A binder to this site had to meet a surface crowded with charged and polar side chains of both signs, with only scattered hydrophobic ones to bury. The target was a bacterial NIPSNAP family protein, the site spanned helices and strands, and the binder was a nanobody (VHH). All structures and all gains or losses in binding were computed, and none was checked by measurement.

Target sequence: MTAMSERIFELRTYVTNPGKLAALHRRFREHTLGLFERHGMEVVGFFTPTEGPDAERTLIYLLAFPDRATADQAWQNFRTDPDWIKAKDESEVDGPLMERIESQFLDPTDYSPVR

Starting nanobody: QVQLVESGGGLVQAGGSLRLSCAASGNIYRERLWGWYRQTPGSQRELVATIYLLEGTSAGNTNYVDSVKGRFTISGDNAKNTVYLQMSSLKPEDTAVYYCNLEAWTEDGVTYYEYWGQGTQVTVSS

Predicted complex (target, then binder):
């Protein structure tokens, strides 16, 4: 029976400014993962492209949320968390890390092993 | 492209007040985190205050660094694409260049933008 609520997913693609991917990885390891946990933002996985024109400056990750309203509230809570703002500011003393961030919300298919 | 323009800085006596403004030109997106930062020579920029605003609202969640709580108030006016910092009971240690910052997200959070102003000098004499 699949009457239990299905989760929604958010695929996020971070493309850094040149030379900033290592700093982004450090920010995730040292701050972002803990802040995701604090705000109930379940991580499914983190990936980097194996090849392609932007592979050396790209991080891709997938989050899971119970529904869209919960995702929106979690992001608001995360973005306004003073610990996050401090971590971002410290990571960017030599300039911004990100060139662009892209996001897409997804529904799982009924055959997906991750639902 | 959004540009941020600060105004309202200047020289003021200790105990006095100033109101900083930061106006955004161009299209402003639904979800916004405004910030005021300050910097003295030889130091890193310090966060002073933030306000989180959604399109169609003028009230939002605010945060302040401890050294300005009770003295500074951040507010926004979405209709004017503007954020303000009301500074009261100013102290010589508030002397700095003040910068506004805007982080903005499109309606679905798909695209992220960040902008910085050029800064406005605040000088508090004793």
């Amino acid at each position: 029976m699949t009457a239990m609520s299905e989760r929604i997913f958010e695929l996020r693609t971070y493309v850094t400014n040149p030379g900033k991917l290592a700093a982004l990885h450090r920010r995730f390891r040292e701050h972002t993962l803990g802040l995701f946990e604090r705000h109930g933002m379940e991580v499914v996985g983190f990936f980097t492209p194996t090849e392609g024109p932007d592979a050396e400056r790209t991080l891709i990750y997938l989050l899971a949320f119970p529904d869209r309203a919960t995702a929106d509230q979690a992001w608001q809570n995360f973005r306004t968390d003073p610990d996050w703002i401090k971590a971002k500011d410290e990571s960017e003393v030599d300039g911004p890390l990100m060139e662009r961030i892209e996001s897409q919300f997804l529904d799982p298919t009924d055959y997906s092993p991750v639902r | 492209q959004v540009q941020l323009v600060e105004s309202g800085g200047g020289l003021v006596q200790a105990g006095g007040s100033l109101r900083l403004s930061c106006a955004a030109s161009g299209n402003i997106y639904r979800e916004r985190l405004w910030g005021w930062y300050r910097q003295t020579p030889g130091s890193q920029r310090e966060l002073v205050a933030t306000i989180y605003l959604l399109e169609g609202t003028s009230a939002g969640n605010t945060n302040y660094v401890d050294s300005v709580k009770g003295r500074f108030t951040i507010s926004g006016d979405n209709a004017k694409n503007t954020v303000y910092l009301q500074m009261s009971s100013l102290k010589p240690e508030d002397t700095a260049v003040y910068y506004c910052n805007l982080e903005a997200w499109t309606e679905d959070g798909v695209t992220y933008y960040e902008y910085w102003g050029q800064g406005t000098q605040v000088t508090v004499s004793s």

Residues were numbered sequentially along each chain, without an antibody numbering scheme. Each mutant carried swaps in the binder and was compared with the template, the best design up to that point.

In the starting design, binder E31 and E114 formed salt bridges with target R79 and K88. Binder Y52 lay against target Q76 and T80, while W105, E103 and Y112 in CDR3 rested on target R79, K88 and I101, respectively. Framework Y37 and N63 hydrogen-bonded to target D89 and the T80 backbone, and framework L47 covered target I85.

The first mutant combined Y52L in CDR2 with Y112H in CDR3, and the modelled interaction weakened. The tyrosines had covered target Q76, T80 and I101, and the mutant could not be placed reliably. Both replacements offered less surface for packing, but their effects could not be separated.

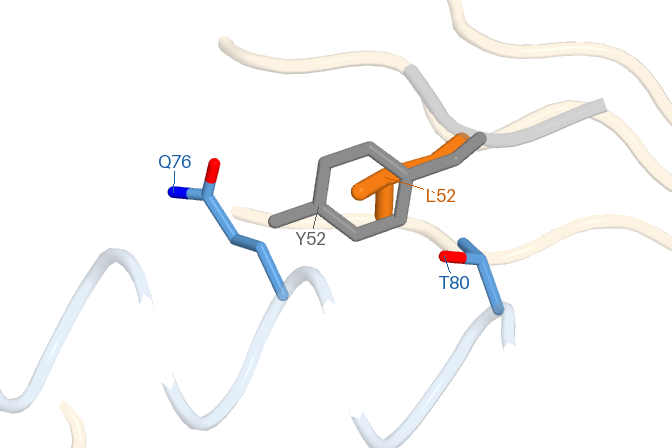
Y52L beside target Q76 and T80, with the old side chain in gray, the new one in orange and target residues in blue. Only one of the repeated predictions is pictured each time, with dashes for its possible hydrogen bonds; a bond that most other predictions lack is treated as absent in the text.

E114Y, in CDR3, gave a weaker modelled interaction. The glutamate had paired with target K88 while lying close to the like-charged target E92. No dependable pose emerged with tyrosine, suggesting that the salt bridge was worth more than relief from that repulsion.

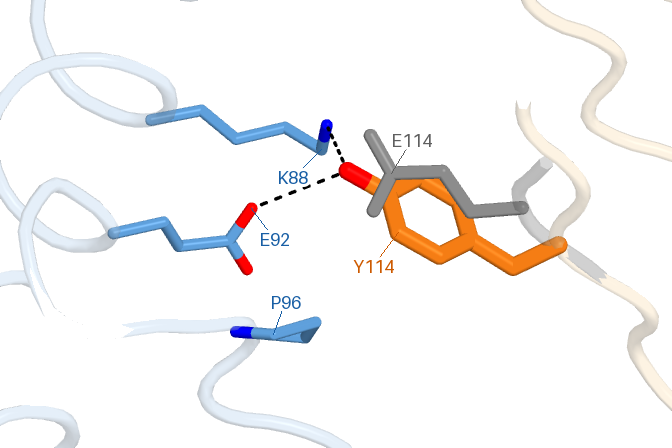
E114Y with target K88, E92 and P96.

With E114M, the modelled interaction also became weaker, and the binder's placement was uncertain. Methionine is flexible and slimmer than tyrosine, so the missing charge opposite target K88 seemed a likelier cause than bulk.

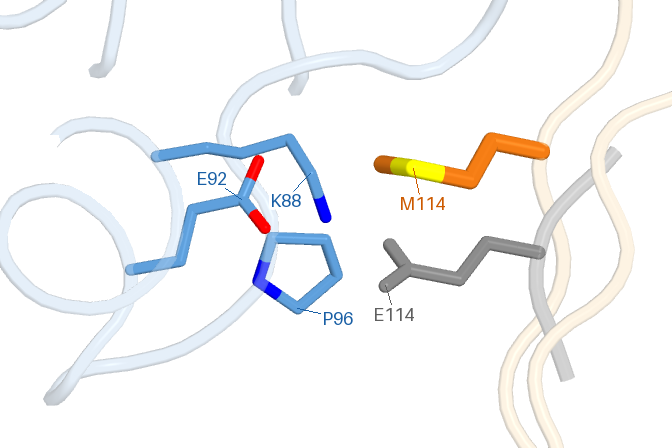
E114M with target K88, E92 and P96.

Pairing Y52R with G109W in CDR3 weakened the modelled interaction. One swap replaced the ring on target Q76 and T80 with a flexible cation, and the other added bulk where glycine had only grazed target S103. The pose was unresolved, and either swap could have been responsible.

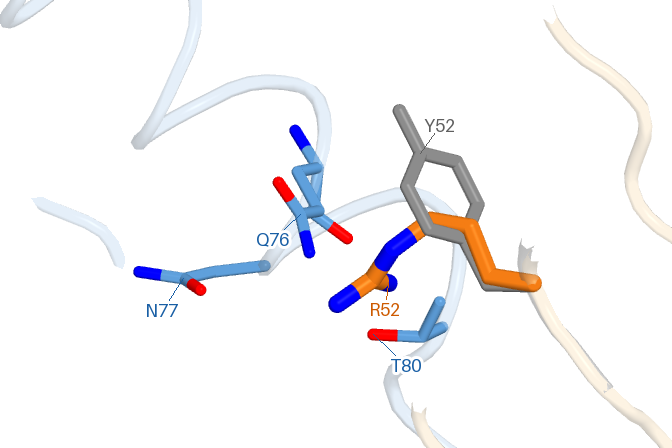
Y52R near target Q76, N77 and T80, with the mutant laid onto the template's pose.

The CDR3 swap E103A made the modelled interaction weaker. Binder E103 had packed against target K88, and alanine was probably too short to do the same, although no trustworthy pose was available to show it.

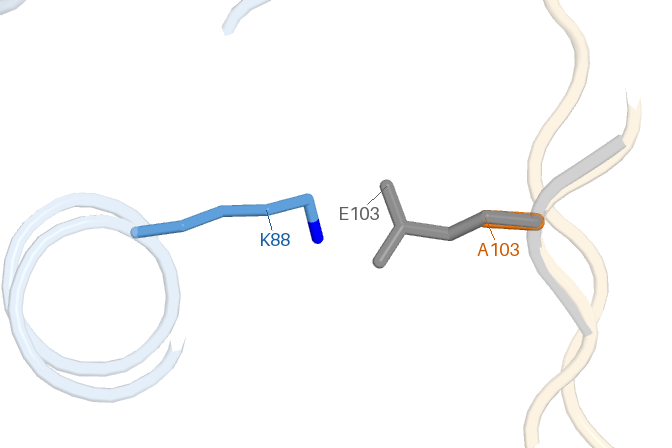
E103A near target K88, with the mutant laid onto the template's pose.

The CDR3 swap D108N made the modelled interaction stronger. The aspartate had merely brushed target S103, whereas the asparagine hydrogen-bonded to target R68. That bond may explain the gain, though the contacts did not show why a neutral amide engaged the arginine when the carboxylate had not. This mutant became the template.

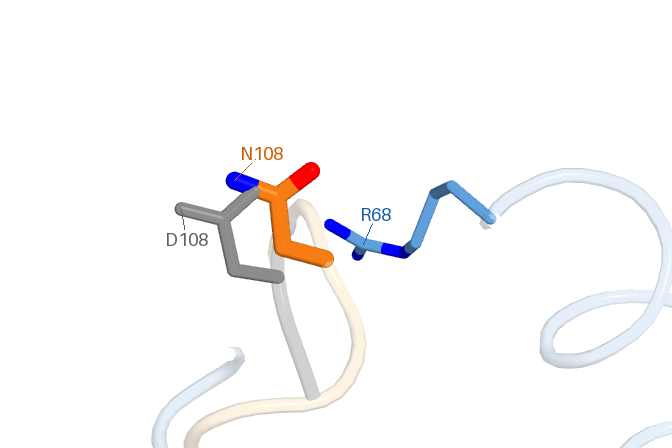
D108N with target R68.

When Y52L was tested alone, the modelled interaction weakened and no reliable pose was found. Leucine was therefore unfavorable even without a second swap, perhaps because its short, branched side chain could not span target Q76 and T80 as tyrosine had.

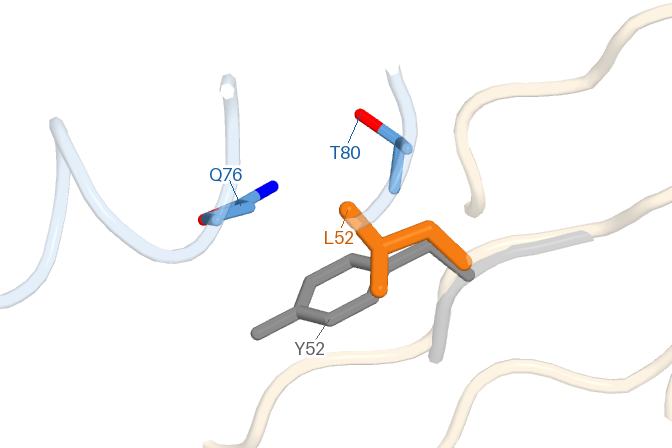
Y52L near target Q76 and T80, with the mutant laid onto the template's pose.

A weaker modelled interaction followed Y52F. Phenylalanine still packed on target Q76 but no longer on T80, and binder E31 moved near the like-charged target D72. The ring alone appeared insufficient, and the tyrosine hydroxyl may have helped seat it on this polar stretch of helix.

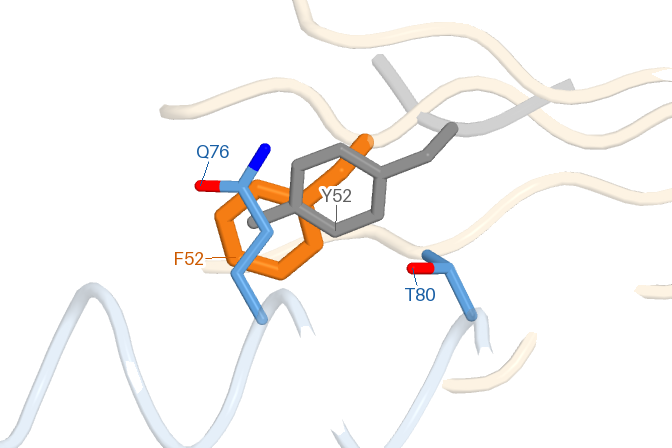
Y52F with target Q76 and T80.

L54I in CDR2 together with E114I left the modelled interaction much weaker, with no credible pose. Binder L54 had made only glancing contact with target Q76, while E114 had supplied the salt bridge to target K88. Losing that bridge fitted the earlier swaps at 114, but L54I may have added to the damage.

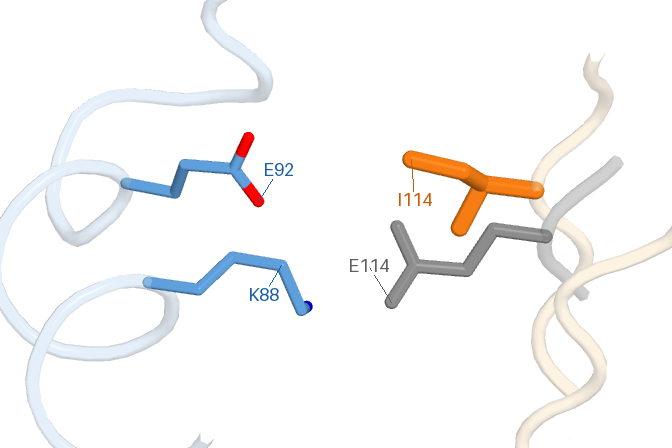
E114I with target K88 and E92.

E114M was tried again, now on the template carrying N108, and the modelled interaction again grew weaker. The pose remained uncertain, and the change at 108 had evidently not made the charge pair with target K88 dispensable.

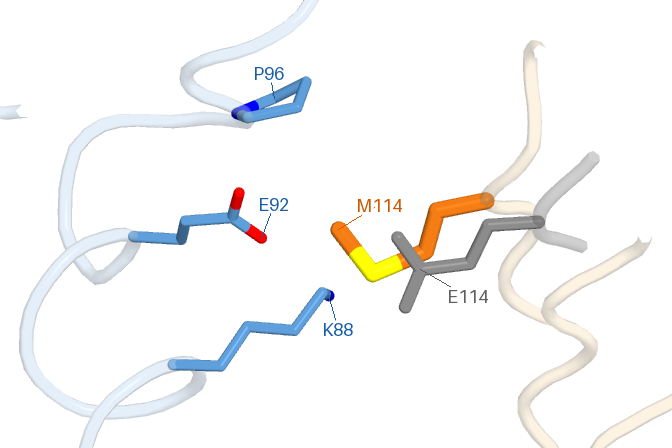
E114M with target K88, E92 and P96.

Y112E weakened the modelled interaction. In this template, binder Y112 only skimmed target K88, although it had lain on target I101 at the start. Glutamate might have paired with the lysine, but no well-defined pose supported this, and the slight contact it replaced did not explain the loss.

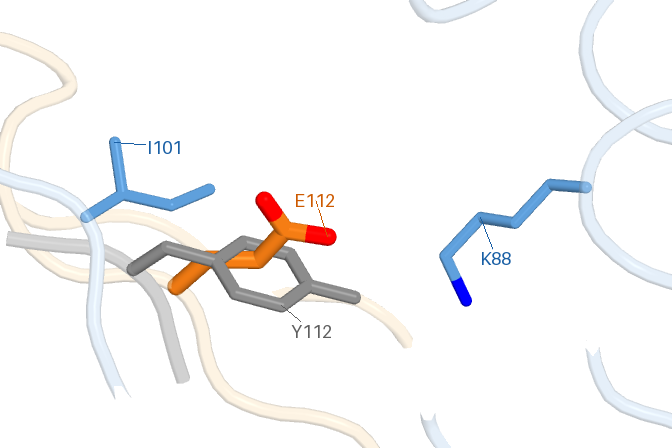
Y112E with target K88 and I101.

T106G and N108Y, both in CDR3, made the modelled interaction much stronger. Neither residue at 106 touched the target steadily, and Y108 gave up the hydrogen bond to target R68 for a faint contact with target S103. The new bonds appeared nearby, where binder G109 and T111 formed backbone-to-backbone hydrogen bonds with target S103 and I101, and T111 also packed on I101. Binder L47 and N63 lost their packing on target I85 and P82.

The gain probably came from CDR3 pairing with the target strand, whose backbone offered hydrogen bonds in a fixed, regular geometry. Glycine may have let the loop bend into place, but neither swap was tested alone. Both were carried into the new template.

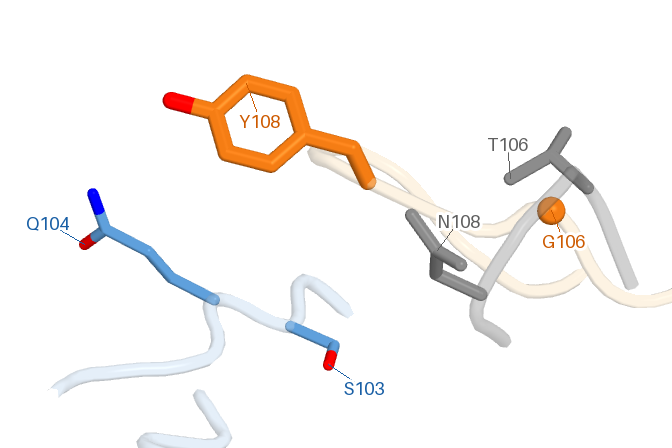
N108Y and T106G with target S103 and Q104, with the previous binder laid onto the new pose.

With G109R and Y112W, the modelled interaction became much weaker, and the pose shifted. Binder R109 hydrogen-bonded to target S103 and packed on target F105, but it lacked glycine's backbone pairing and sat near the like-charged target R68. Binder W112 kept the tyrosine's packing on target I101 and added a backbone bond to it, along with contact with target R79.

Binder L33 and Y52 also gained contacts with R79, and L47 returned to target I85. However, binder W105 left R79, and T111 lost its hold on I101. The added contacts apparently did not repay the disrupted strand pairing and the repulsion, though neither swap could be blamed individually.

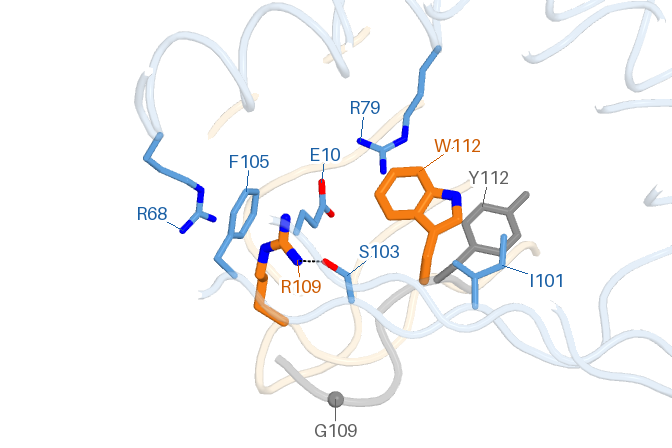
G109R and Y112W with target E10, R68, R79, I101, S103 and F105, with the previous binder laid onto the new pose.

G109S on its own yielded a weaker modelled interaction. Serine retained the backbone hydrogen bond with target S103, so the contacts did not account for the result. The loop may have needed a backbone conformation that glycine adopts more easily.

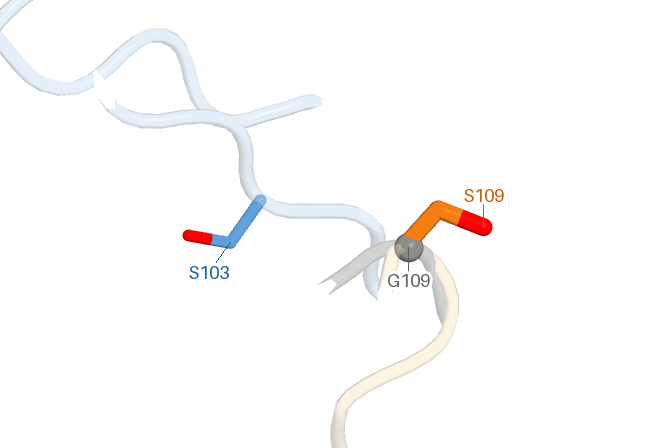
G109S with target S103.

T111I, in the same loop, yielded a stronger modelled interaction. Isoleucine preserved the backbone bond to target I101 and the packing on I101 and S103, while losing contact with target E102. Like threonine, it is beta-branched and suits a strand, and its greater hydrophobicity probably made it a better neighbor for I101. This mutant became the template.

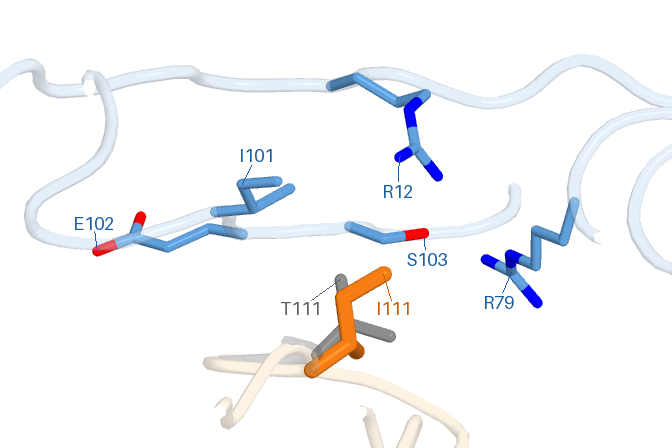
T111I with target R12, R79, I101, E102 and S103.

The modelled interaction weakened with L54R. The leucine had lightly touched target Q76, whereas the arginine found no stable partner, and binder E31 lost its packing and salt bridge with target R79. The added positive charge may have competed for E31 or disturbed the neighboring loop.

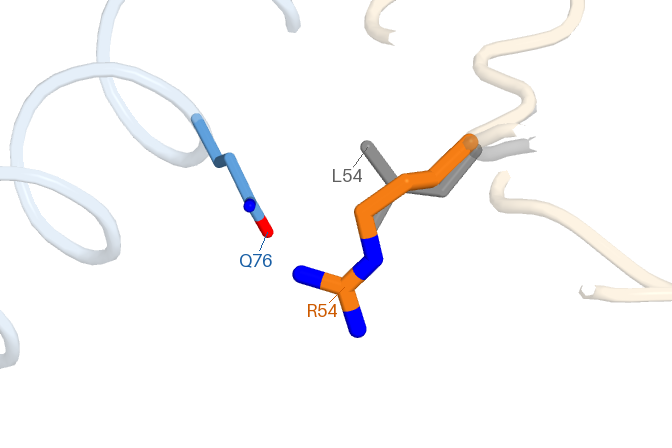
L54R with target Q76.

The best design overall carried T106G, N108Y and T111I. Its modelled interaction was much stronger than that of the starting nanobody, and its interface was predicted with confidence.

Final nanobody: QVQLVESGGGLVQAGGSLRLSCAASGNIYRERLWGWYRQTPGSQRELVATIYLLEGTSAGNTNYVDSVKGRFTISGDNAKNTVYLQMSSLKPEDTAVYYCNLEAWGEYGVIYYEYWGQGTQVTVSS

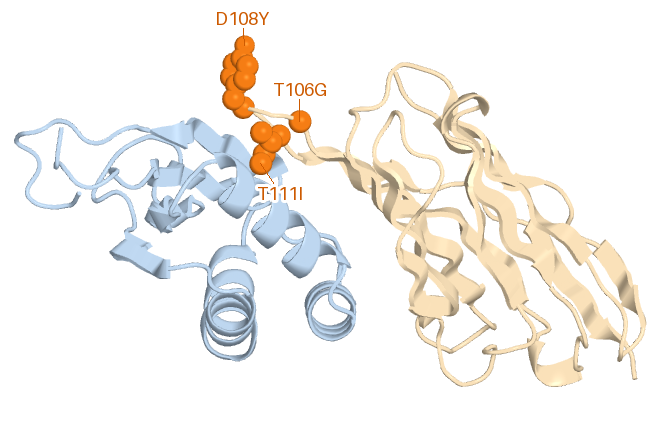
The final complex, with the target in pale blue, the binder in pale orange and side chains that differ from the start as orange spheres.

The predictions favored a binder that gripped the helical surface while pairing its CDR3 backbone with the target strand at I101 and S103. On the strand side, they favored glycine at binder 109 and a hydrophobic, beta-branched residue at 111, with G106 and Y108 supported only as a pair. Binder V110 and Y112 added packing on target R100 and I101.

On the helical side, the predictions favored tyrosine at binder 52 against target Q76 and T80, and glutamates at 103 and 114 to pack on and pair with target K88, respectively. Binder E31 and W105 engaged target R79, L33 covered target I85, and framework Y37, Q44 and N63 met target D89, V93 and T80, though none of these binder positions was varied. The predictions disfavored uncharged replacements at 114, truncation at 103, loss of the tyrosine at 52, glutamate at 112, arginine at 54 and even a small side chain at 109.